The target is a cytochrome b5 heme-binding domain-containing protein from Mesangiospermae.

Target sequence: MCDRSSPLRNTMELTAQQLSQYNGTDPSKPIYVAVKGRVYDVTSGKSFYGPGGPYAMFAGKDASRALAKMSKNDEDISPSLDGLSDKEIGVLNDWENKFQAKYPVVARLLN

Starting antibody Fv, numbered sequentially along each chain: VH: QVQLVQSGAEVKKPGSSVKVSCKASGGTSTNYYIHWVRQAPGQGLEWIGRIYLEKGATNYNQKFKGRATITADKSTSTAYMELSSLRSEDTAVYYCARQELRTPYGSVYWGQGTLVTVSS VL: QIQLTQSPSSLSASVGDRVTITCSASSSKLDVYWYQQKPGKAPKAWIYYTSNLASGVPSRFSGSGSGTDYTLTISSLQPEDFATYYCQQLHDIEPTFGGGTKVEIK

Predicted structure:
Amino acid sequence: MCDRSSPLRNTMELTAQQLSQYNGTDPSKPIYVAVKGRVYDVTSGKSFYGPGGPYAMFAGKDASRALAKMSKNDEDISPSLDGLSDKEIGVLNDWENKFQAKYPVVARLLN
Amino acid sequence: QVQLVQSGAEVKKPGSSVKVSCKASGGTSTNYYIHWVRQAPGQGLEWIGRIYLEKGATNYNQKFKGRATITADKSTSTAYMELSSLRSEDTAVYYCARQELRTPYGSVYWGQGTLVTVSS
Amino acid sequence: QIQLTQSPSSLSASVGDRVTITCSASSSKLDVYWYQQKPGKAPKAWIYYTSNLASGVPSRFSGSGSGTDYTLTISSLQPEDFATYYCQQLHDIEPTFGGGTKVEIK
């Protein structure tokens, strides 16, 4: 993991289309998941995010809304936090804390 | 409340197989692992393997690969663990444990255990 | 495979004592769980994700972790705390358990 005190100045940027290439279907590539604008390298968690895993639908995607809502629906696999309750935001923040503790940040997601 | 109810105790001869069931109740989600863990008399806990209930994906402790088969019936929320070519060393209480996956701090719930005794 | 070494393997202490059980890992950045098991019973989830008490667990219990070292602490031992405690890690593919710590009341 990169130094977690590092500012945004050394962060690679990815579009959603570029992010989608890191979805676990190519075993020679890392697996990425975006949460709250940060792209995490979750390759060490491939039992969760790789093919057949419980979070495989998030690989190569922004999972923010889906994680907040505890949802697997394609409609919820998006960066939007519109209309989320305080409880749902709390769940998302718990997920963000776990990602920051376990996985390196490798990029920011461009809108 | 999540509950796991396992099938009853079994007495088996060496060389045979046993299949233990674990029925989950108290929820409608299938977004969880069922783990199988055993405990020989006077010993610690030993992980056998797991299944992701929703998709059926499995992972095994290498020690048991080739002898253990973990399956699930999503429609009845029931997981099964079959252990073949039984030996006396396989005498143990076999537990199922449910790991919730919806939140990062997901709770783990245990079944009551199933005693499997392997003797001639 | 990540190794977890629990210590001590057993201990005896008096009611009211502070008890600390350790779990040393061969790797860092783990999701460490603790289970309480009483004789003849299934394990119960006790502490999950290093420091979060399971529902119904008395506040005299606490968990912490730093680097490769994780602890379960009982601030004032009670007679009902007689049990064996196991740590477990849930990192990636293969979960592993510590060897257990048996806590006996003098």

All structures and outcomes here are computed predictions, and none has been measured experimentally.

## Trial 1

VH K55N/T103S/Y105R: predicted binding deteriorates sharply versus the starting design, our first reference. In that design VH T103 rests against target M70 and VH Y105 against target D94, while VH K55 only grazes target G52. The variant cannot be placed reliably, so disturbed CDR-H3 packing is only an inference, and no single substitution can be blamed.

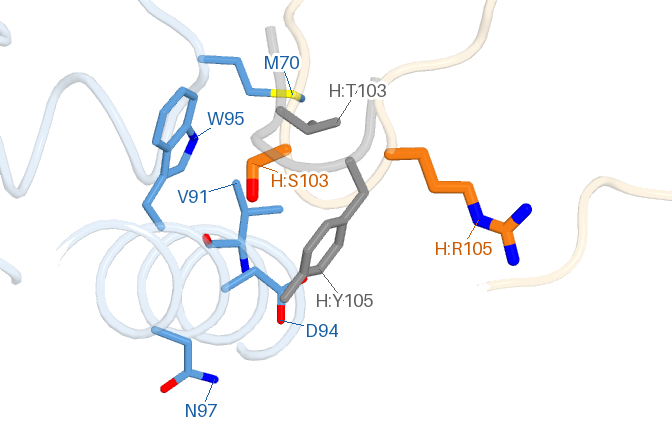
VH Y105R and T103S laid onto the reference pose near target M70, V91, D94 and W95, with old side chains gray, new ones orange and target residues blue. Here and below, any dashes link polar atoms that lie close in one sampled model; some don't hold up in repeat predictions, and the text doesn't count them.

## Trial 2

For the VH A57Q/T103W variant, predicted affinity declines steeply. VH A57 in CDR-H2 has only a glancing contact with target G52, whereas VH T103 lies on target M70. An indole may be too large for the threonine's space, but there is no dependable pose to show it, and the glutamine may contribute.

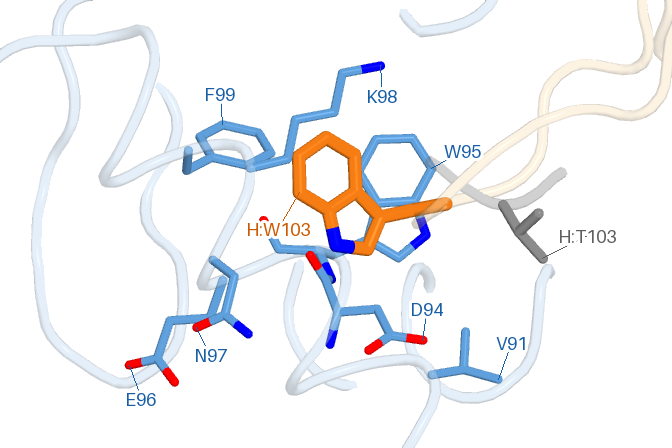
VH T103W superimposed on the reference pose, beside target V91, D94, W95 and K98.

## Trial 3

Following VH K55N alone, predicted binding is enhanced, and this variant becomes the reference. Where the lysine merely brushed target G52, the asparagine hydrogen-bonds to its backbone. A short amide seems well suited to a glycine loop, where main chain is all there is to hold, and the gain apparently outweighs the lost packing of VH Y52 on target G53. This also points suspicion in trial 1 toward the CDR-H3 pair.

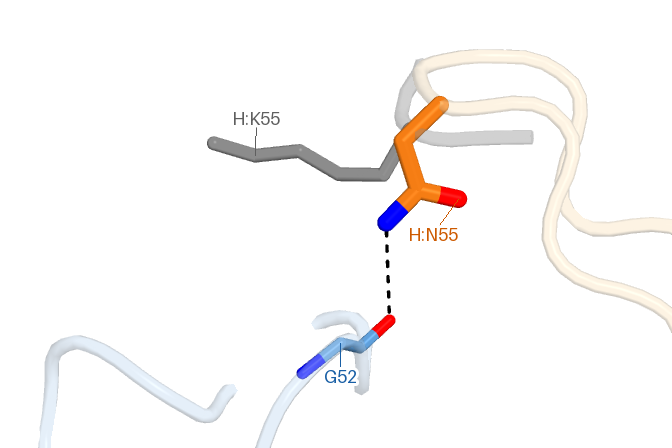
VH K55N beside target G52.

## Trial 4

VL K29I: modelled binding falls far below the reference. This CDR-L1 lysine only skims target A101 and K102, and the variant has no trustworthy pose. Such marginal contacts do not explain so large a loss.

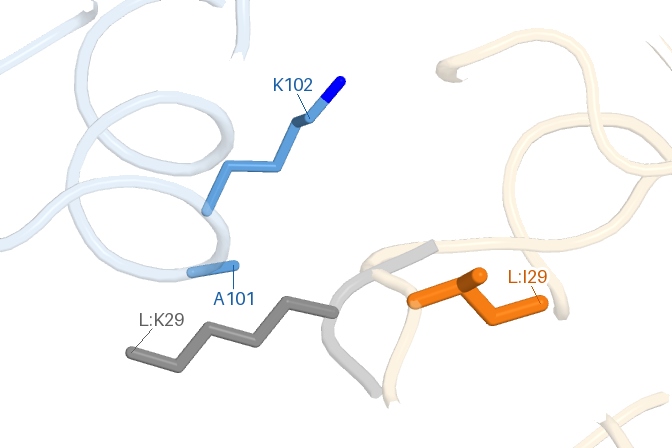
VL K29I laid onto the reference pose, near target A101 and K102.

## Trial 5

For VH Y105W with VL I93E, predicted affinity improves, and both substitutions are carried forward. The tryptophan keeps the tyrosine's packing against target D94 and adds a hydrogen bond to it, as an indole NH can with a carboxylate. VL position 93 makes no persistent target contact before or after. The new bond is a plausible cause, but the substitutions are not separated.

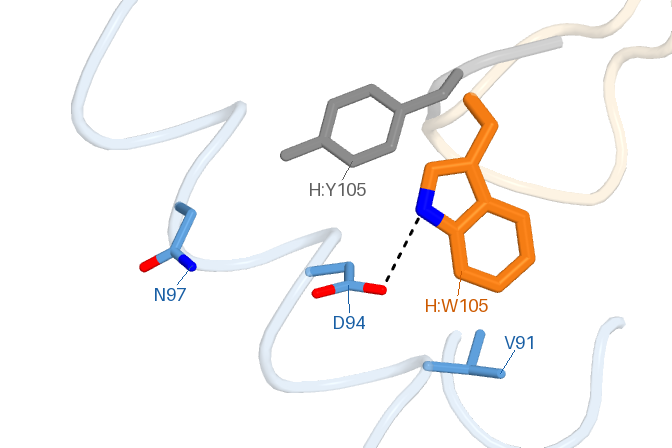
VH Y105W with target V91, D94 and N97.

## Trial 6

Following VH R50Y with VL Y49G, predicted binding is greatly reduced. VL Y49 in CDR-L2 lies against target K98, while VH R50 just reaches target S47. Glycine removes the aromatic surface supporting that lysine, which is probably costly, though the variant's placement is uncertain and the arginine's loss could also matter.

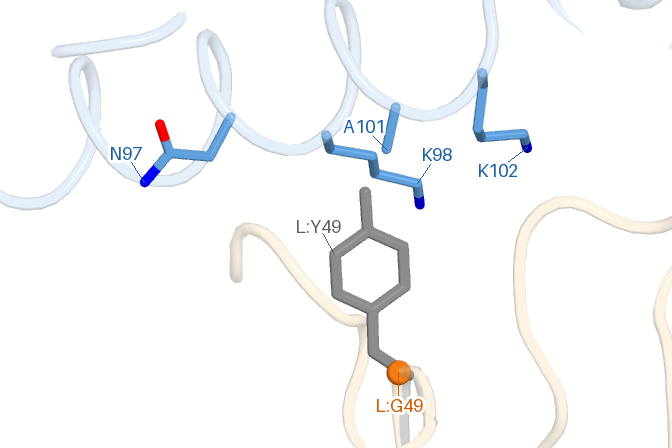
VL Y49G on the reference pose, with target N97, K98, A101 and K102.

## Trial 7

VH T103S/W105R: computed binding deteriorates severely versus the reference. Serine drops a methyl group beside target M70, and arginine replaces the ring that both packs against and hydrogen-bonds to target D94. As in trial 1, no convincing pose emerges. A positive charge near that aspartate is apparently not enough, although arginine is never tried without the serine.

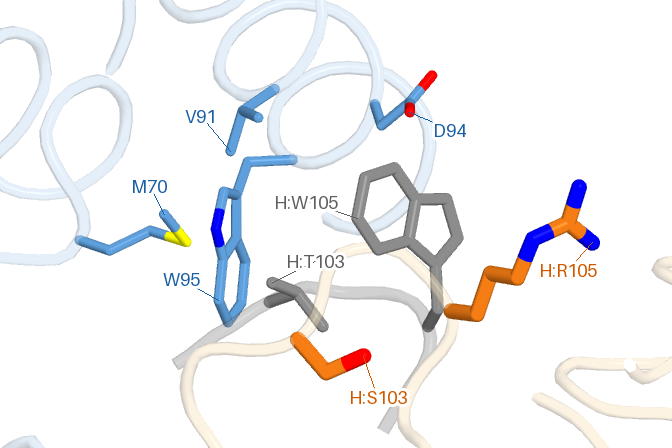
VH W105R and T103S overlaid on the reference pose, near target M70, V91, D94 and W95.

## Trial 8

For the VH A57H/P104R variant, expected affinity declines sharply. VH P104 sits against the target helix at D94, W95 and K98, while VH A57 is peripheral, near target G52. Arginine would free the backbone that proline restrains and bring a long cation toward target K98. Either could hurt, but the model gives no secure placement, and the histidine cannot be excluded.

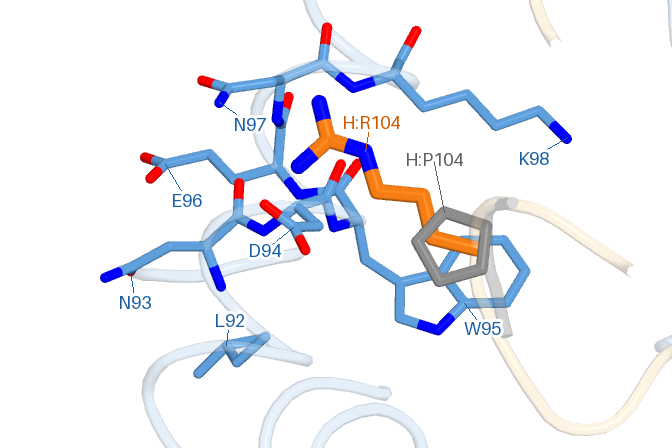
VH P104R laid onto the reference pose, beside target D94, W95 and K98.

## Trial 9

Following VH R102I with VL D92T, predicted binding is reduced. The isoleucine contacts target M70 as the arginine did. VL D92 in CDR-L3 had packed against target G45 and F48, with hydrogen bonds to the target G45 backbone and, through its own backbone, to target S47; threonine retains only a light touch on S47. Releasing this part of the target is the likelier cost, and new packing of VH W105 on target V91 does not appear to compensate.

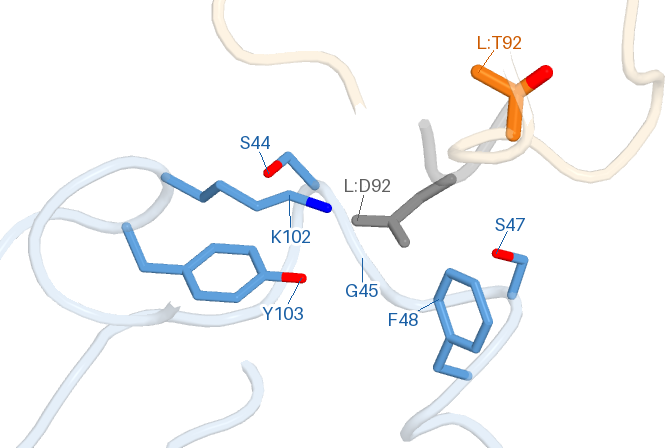
VL D92T with target S44, G45, S47 and F48.

## Trial 10

VH Y33F/A57Y with VL T50D: predicted binding holds about steady, and the reference is retained. VH F33 keeps the packing on target F48 and P54, suggesting that the ring matters more than the hydroxyl. VH Y57 now spreads over target S47, G52 and G53, while VL position 50 still has no lasting contact. Hydrogen bonds also appear from VH R50 to target S47 and from VL H91 to target K102. The contacts do not explain why this richer interface brings no gain.

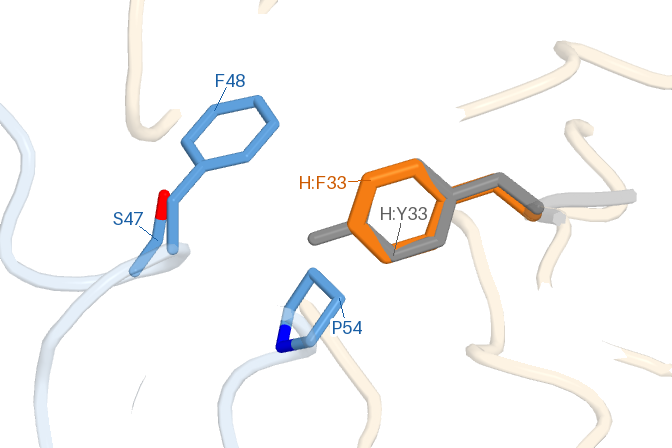
VH Y33F with target S47, F48 and P54.

## Trial 11

For VH Y52R with VL K29R, modelled affinity declines heavily. In the reference, VH Y52 packs against target P54 and hydrogen-bonds to target K72, and VL K29 is at the fringe, near target A101 and K102. Arginine at VH 52 would remove the ring and put like charges together. With no reliable pose this remains a guess, especially as VL 29 was itself sensitive in trial 4.

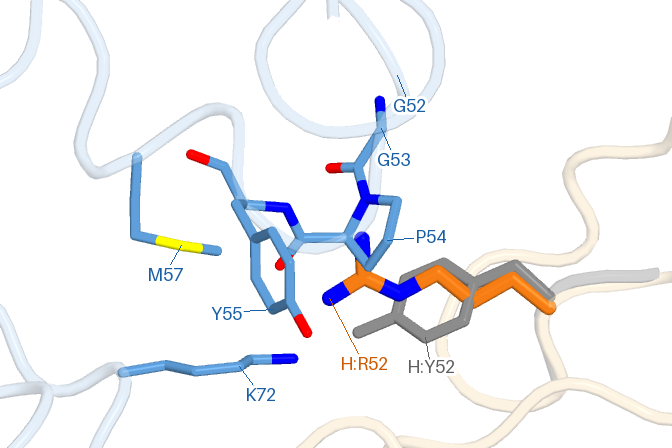
VH Y52R superimposed on the reference pose, near target G53, P54, Y55 and K72.

## Trial 12

Following VH Y52W with VL L90A, predicted binding is much reduced. The tryptophan packs against target G53 and P54 but lacks the tyrosine's hydrogen bond to target K72. VL position 90 trades a faint contact with target F48 for one with target K102. Both replacements of VH Y52 remove a hydroxyl that can accept a bond from lysine, a possible common cause, though shortening VL L90 might also unsettle CDR-L3.

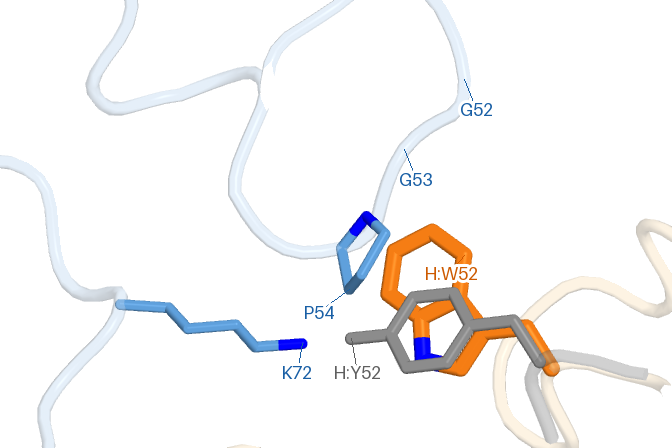
VH Y52W with target G52, G53, P54 and K72.

## Trial 13

VH E54D/R102L: predicted binding improves over the reference, and both are kept. VH D54 preserves the salt bridge to target K72. Where the arginine packed only on target M70, VH L102 nestles among target Y55, F58, M70, S71 and K72, and its backbone takes over the hydrogen bond to target Y55 from VH L101. This largely hydrophobic patch plausibly suits leucine; the β-branched isoleucine of trial 9 reached only M70.

The neighbours adjust as well. VH N31 gains a hydrogen bond to target K72, VH P104 exchanges packing on target K98 for V91, and VH W105 exchanges packing on target D94 for M70. Leucine is the more visible change, but its effect is not isolated.

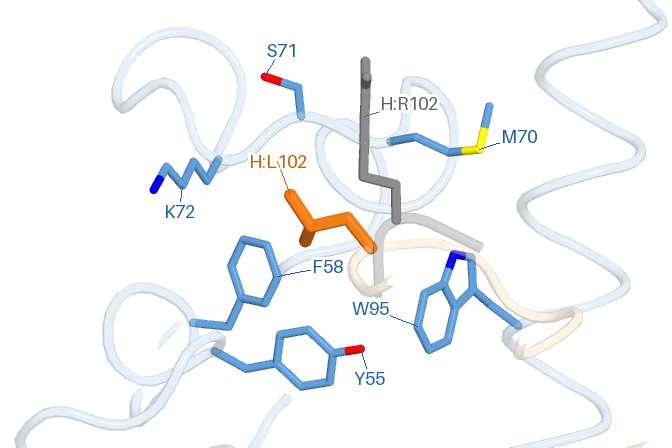
VH R102L among target Y55, F58, M70, S71 and K72.

## Trial 14

For VH W105Y with VL V32I/D92S, computed affinity improves, giving a new reference. The tyrosine keeps the hydrogen bond to target D94 and packs on it, giving up the tryptophan's contacts with target M70 and V91. VL position 32 has no stable target contact either way. VL D92 by now only grazes target S47, as does serine, so there may be less to lose than in trial 9. These contacts do not clearly explain the gain or establish which ring is preferable at VH 105.

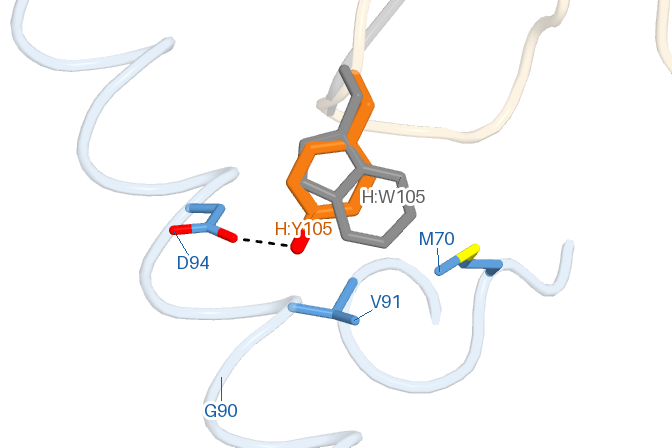
VH W105Y with target M70, G90, V91 and D94.

## Trial 15

Following VL H91L, predicted binding is essentially unaltered, and the histidine stays. Leucine loses the hydrogen bond to the target S44 backbone, but keeps the packing there and its own backbone bond to target S47. It adds contact with target K102, while VH L101 picks up target F48, so extra packing may offset the lost polar bond.

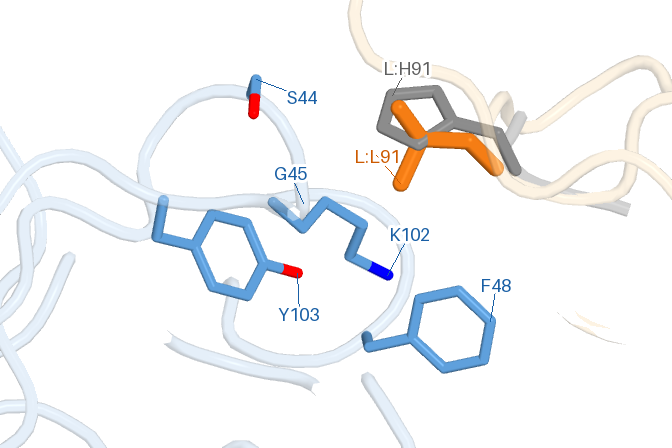
VL H91L with target S44, G45, F48 and K102.

## The resulting design

The best design is that of trial 14, predicted to bind far better than the start and with a confidently modelled interface. It carries VH E54D/K55N/R102L and VL V32I/D92S/I93E, with VH 105 back at tyrosine.

Final sequence: VH: QVQLVQSGAEVKKPGSSVKVSCKASGGTSTNYYIHWVRQAPGQGLEWIGRIYLDNGATNYNQKFKGRATITADKSTSTAYMELSSLRSEDTAVYYCARQELLTPYGSVYWGQGTLVTVSS VL: QIQLTQSPSSLSASVGDRVTITCSASSSKLDIYWYQQKPGKAPKAWIYYTSNLASGVPSRFSGSGSGTDYTLTISSLQPEDFATYYCQQLHSEEPTFGGGTKVEIK

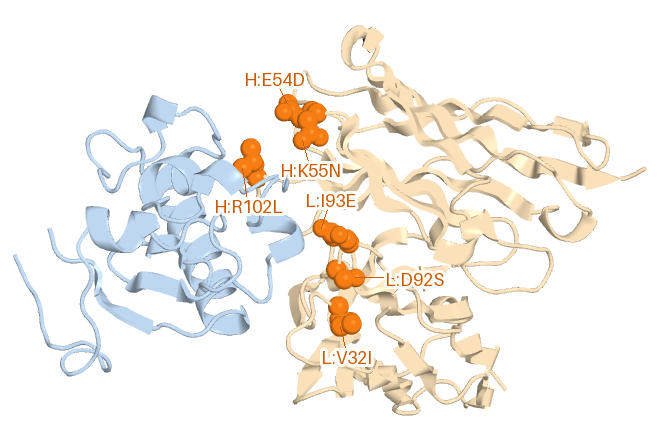
The whole final complex, with the target pale blue, the binder pale orange and side chains that differ from the start as orange spheres.

## What the predictions favor

The models favor a CDR-H3 that offers shape and nonpolar surface: leucine at VH 102 for the target patch around Y55, F58 and M70, proline at VH 104 against target V91, D94 and W95, and a hydrogen-bonding aromatic at VH 105 for target D94. Target P54 is covered by VH Y33, Y52 and L101, and phenylalanine appears acceptable at VH 33.

Around this core they favor polar partners. Target K72 takes an acid at VH 54 and hydrogen bonds from VH N31 and Y52, target K98 takes VL Y49, and target K102 pairs with VL D31. VL H91 and E93 meet the target around S44 and S47, with leucine tolerated at VL 91. Asparagine at VH 55 is the only gain isolated by a single substitution.

The predictions disfavor isoleucine at VL 29, however marginal that position looks. With the caveat that these came in combinations, they also argue against arginine at VH 52, 104 or 105, tryptophan at VH 52, serine or tryptophan at VH 103, and removing the ring of VL Y49.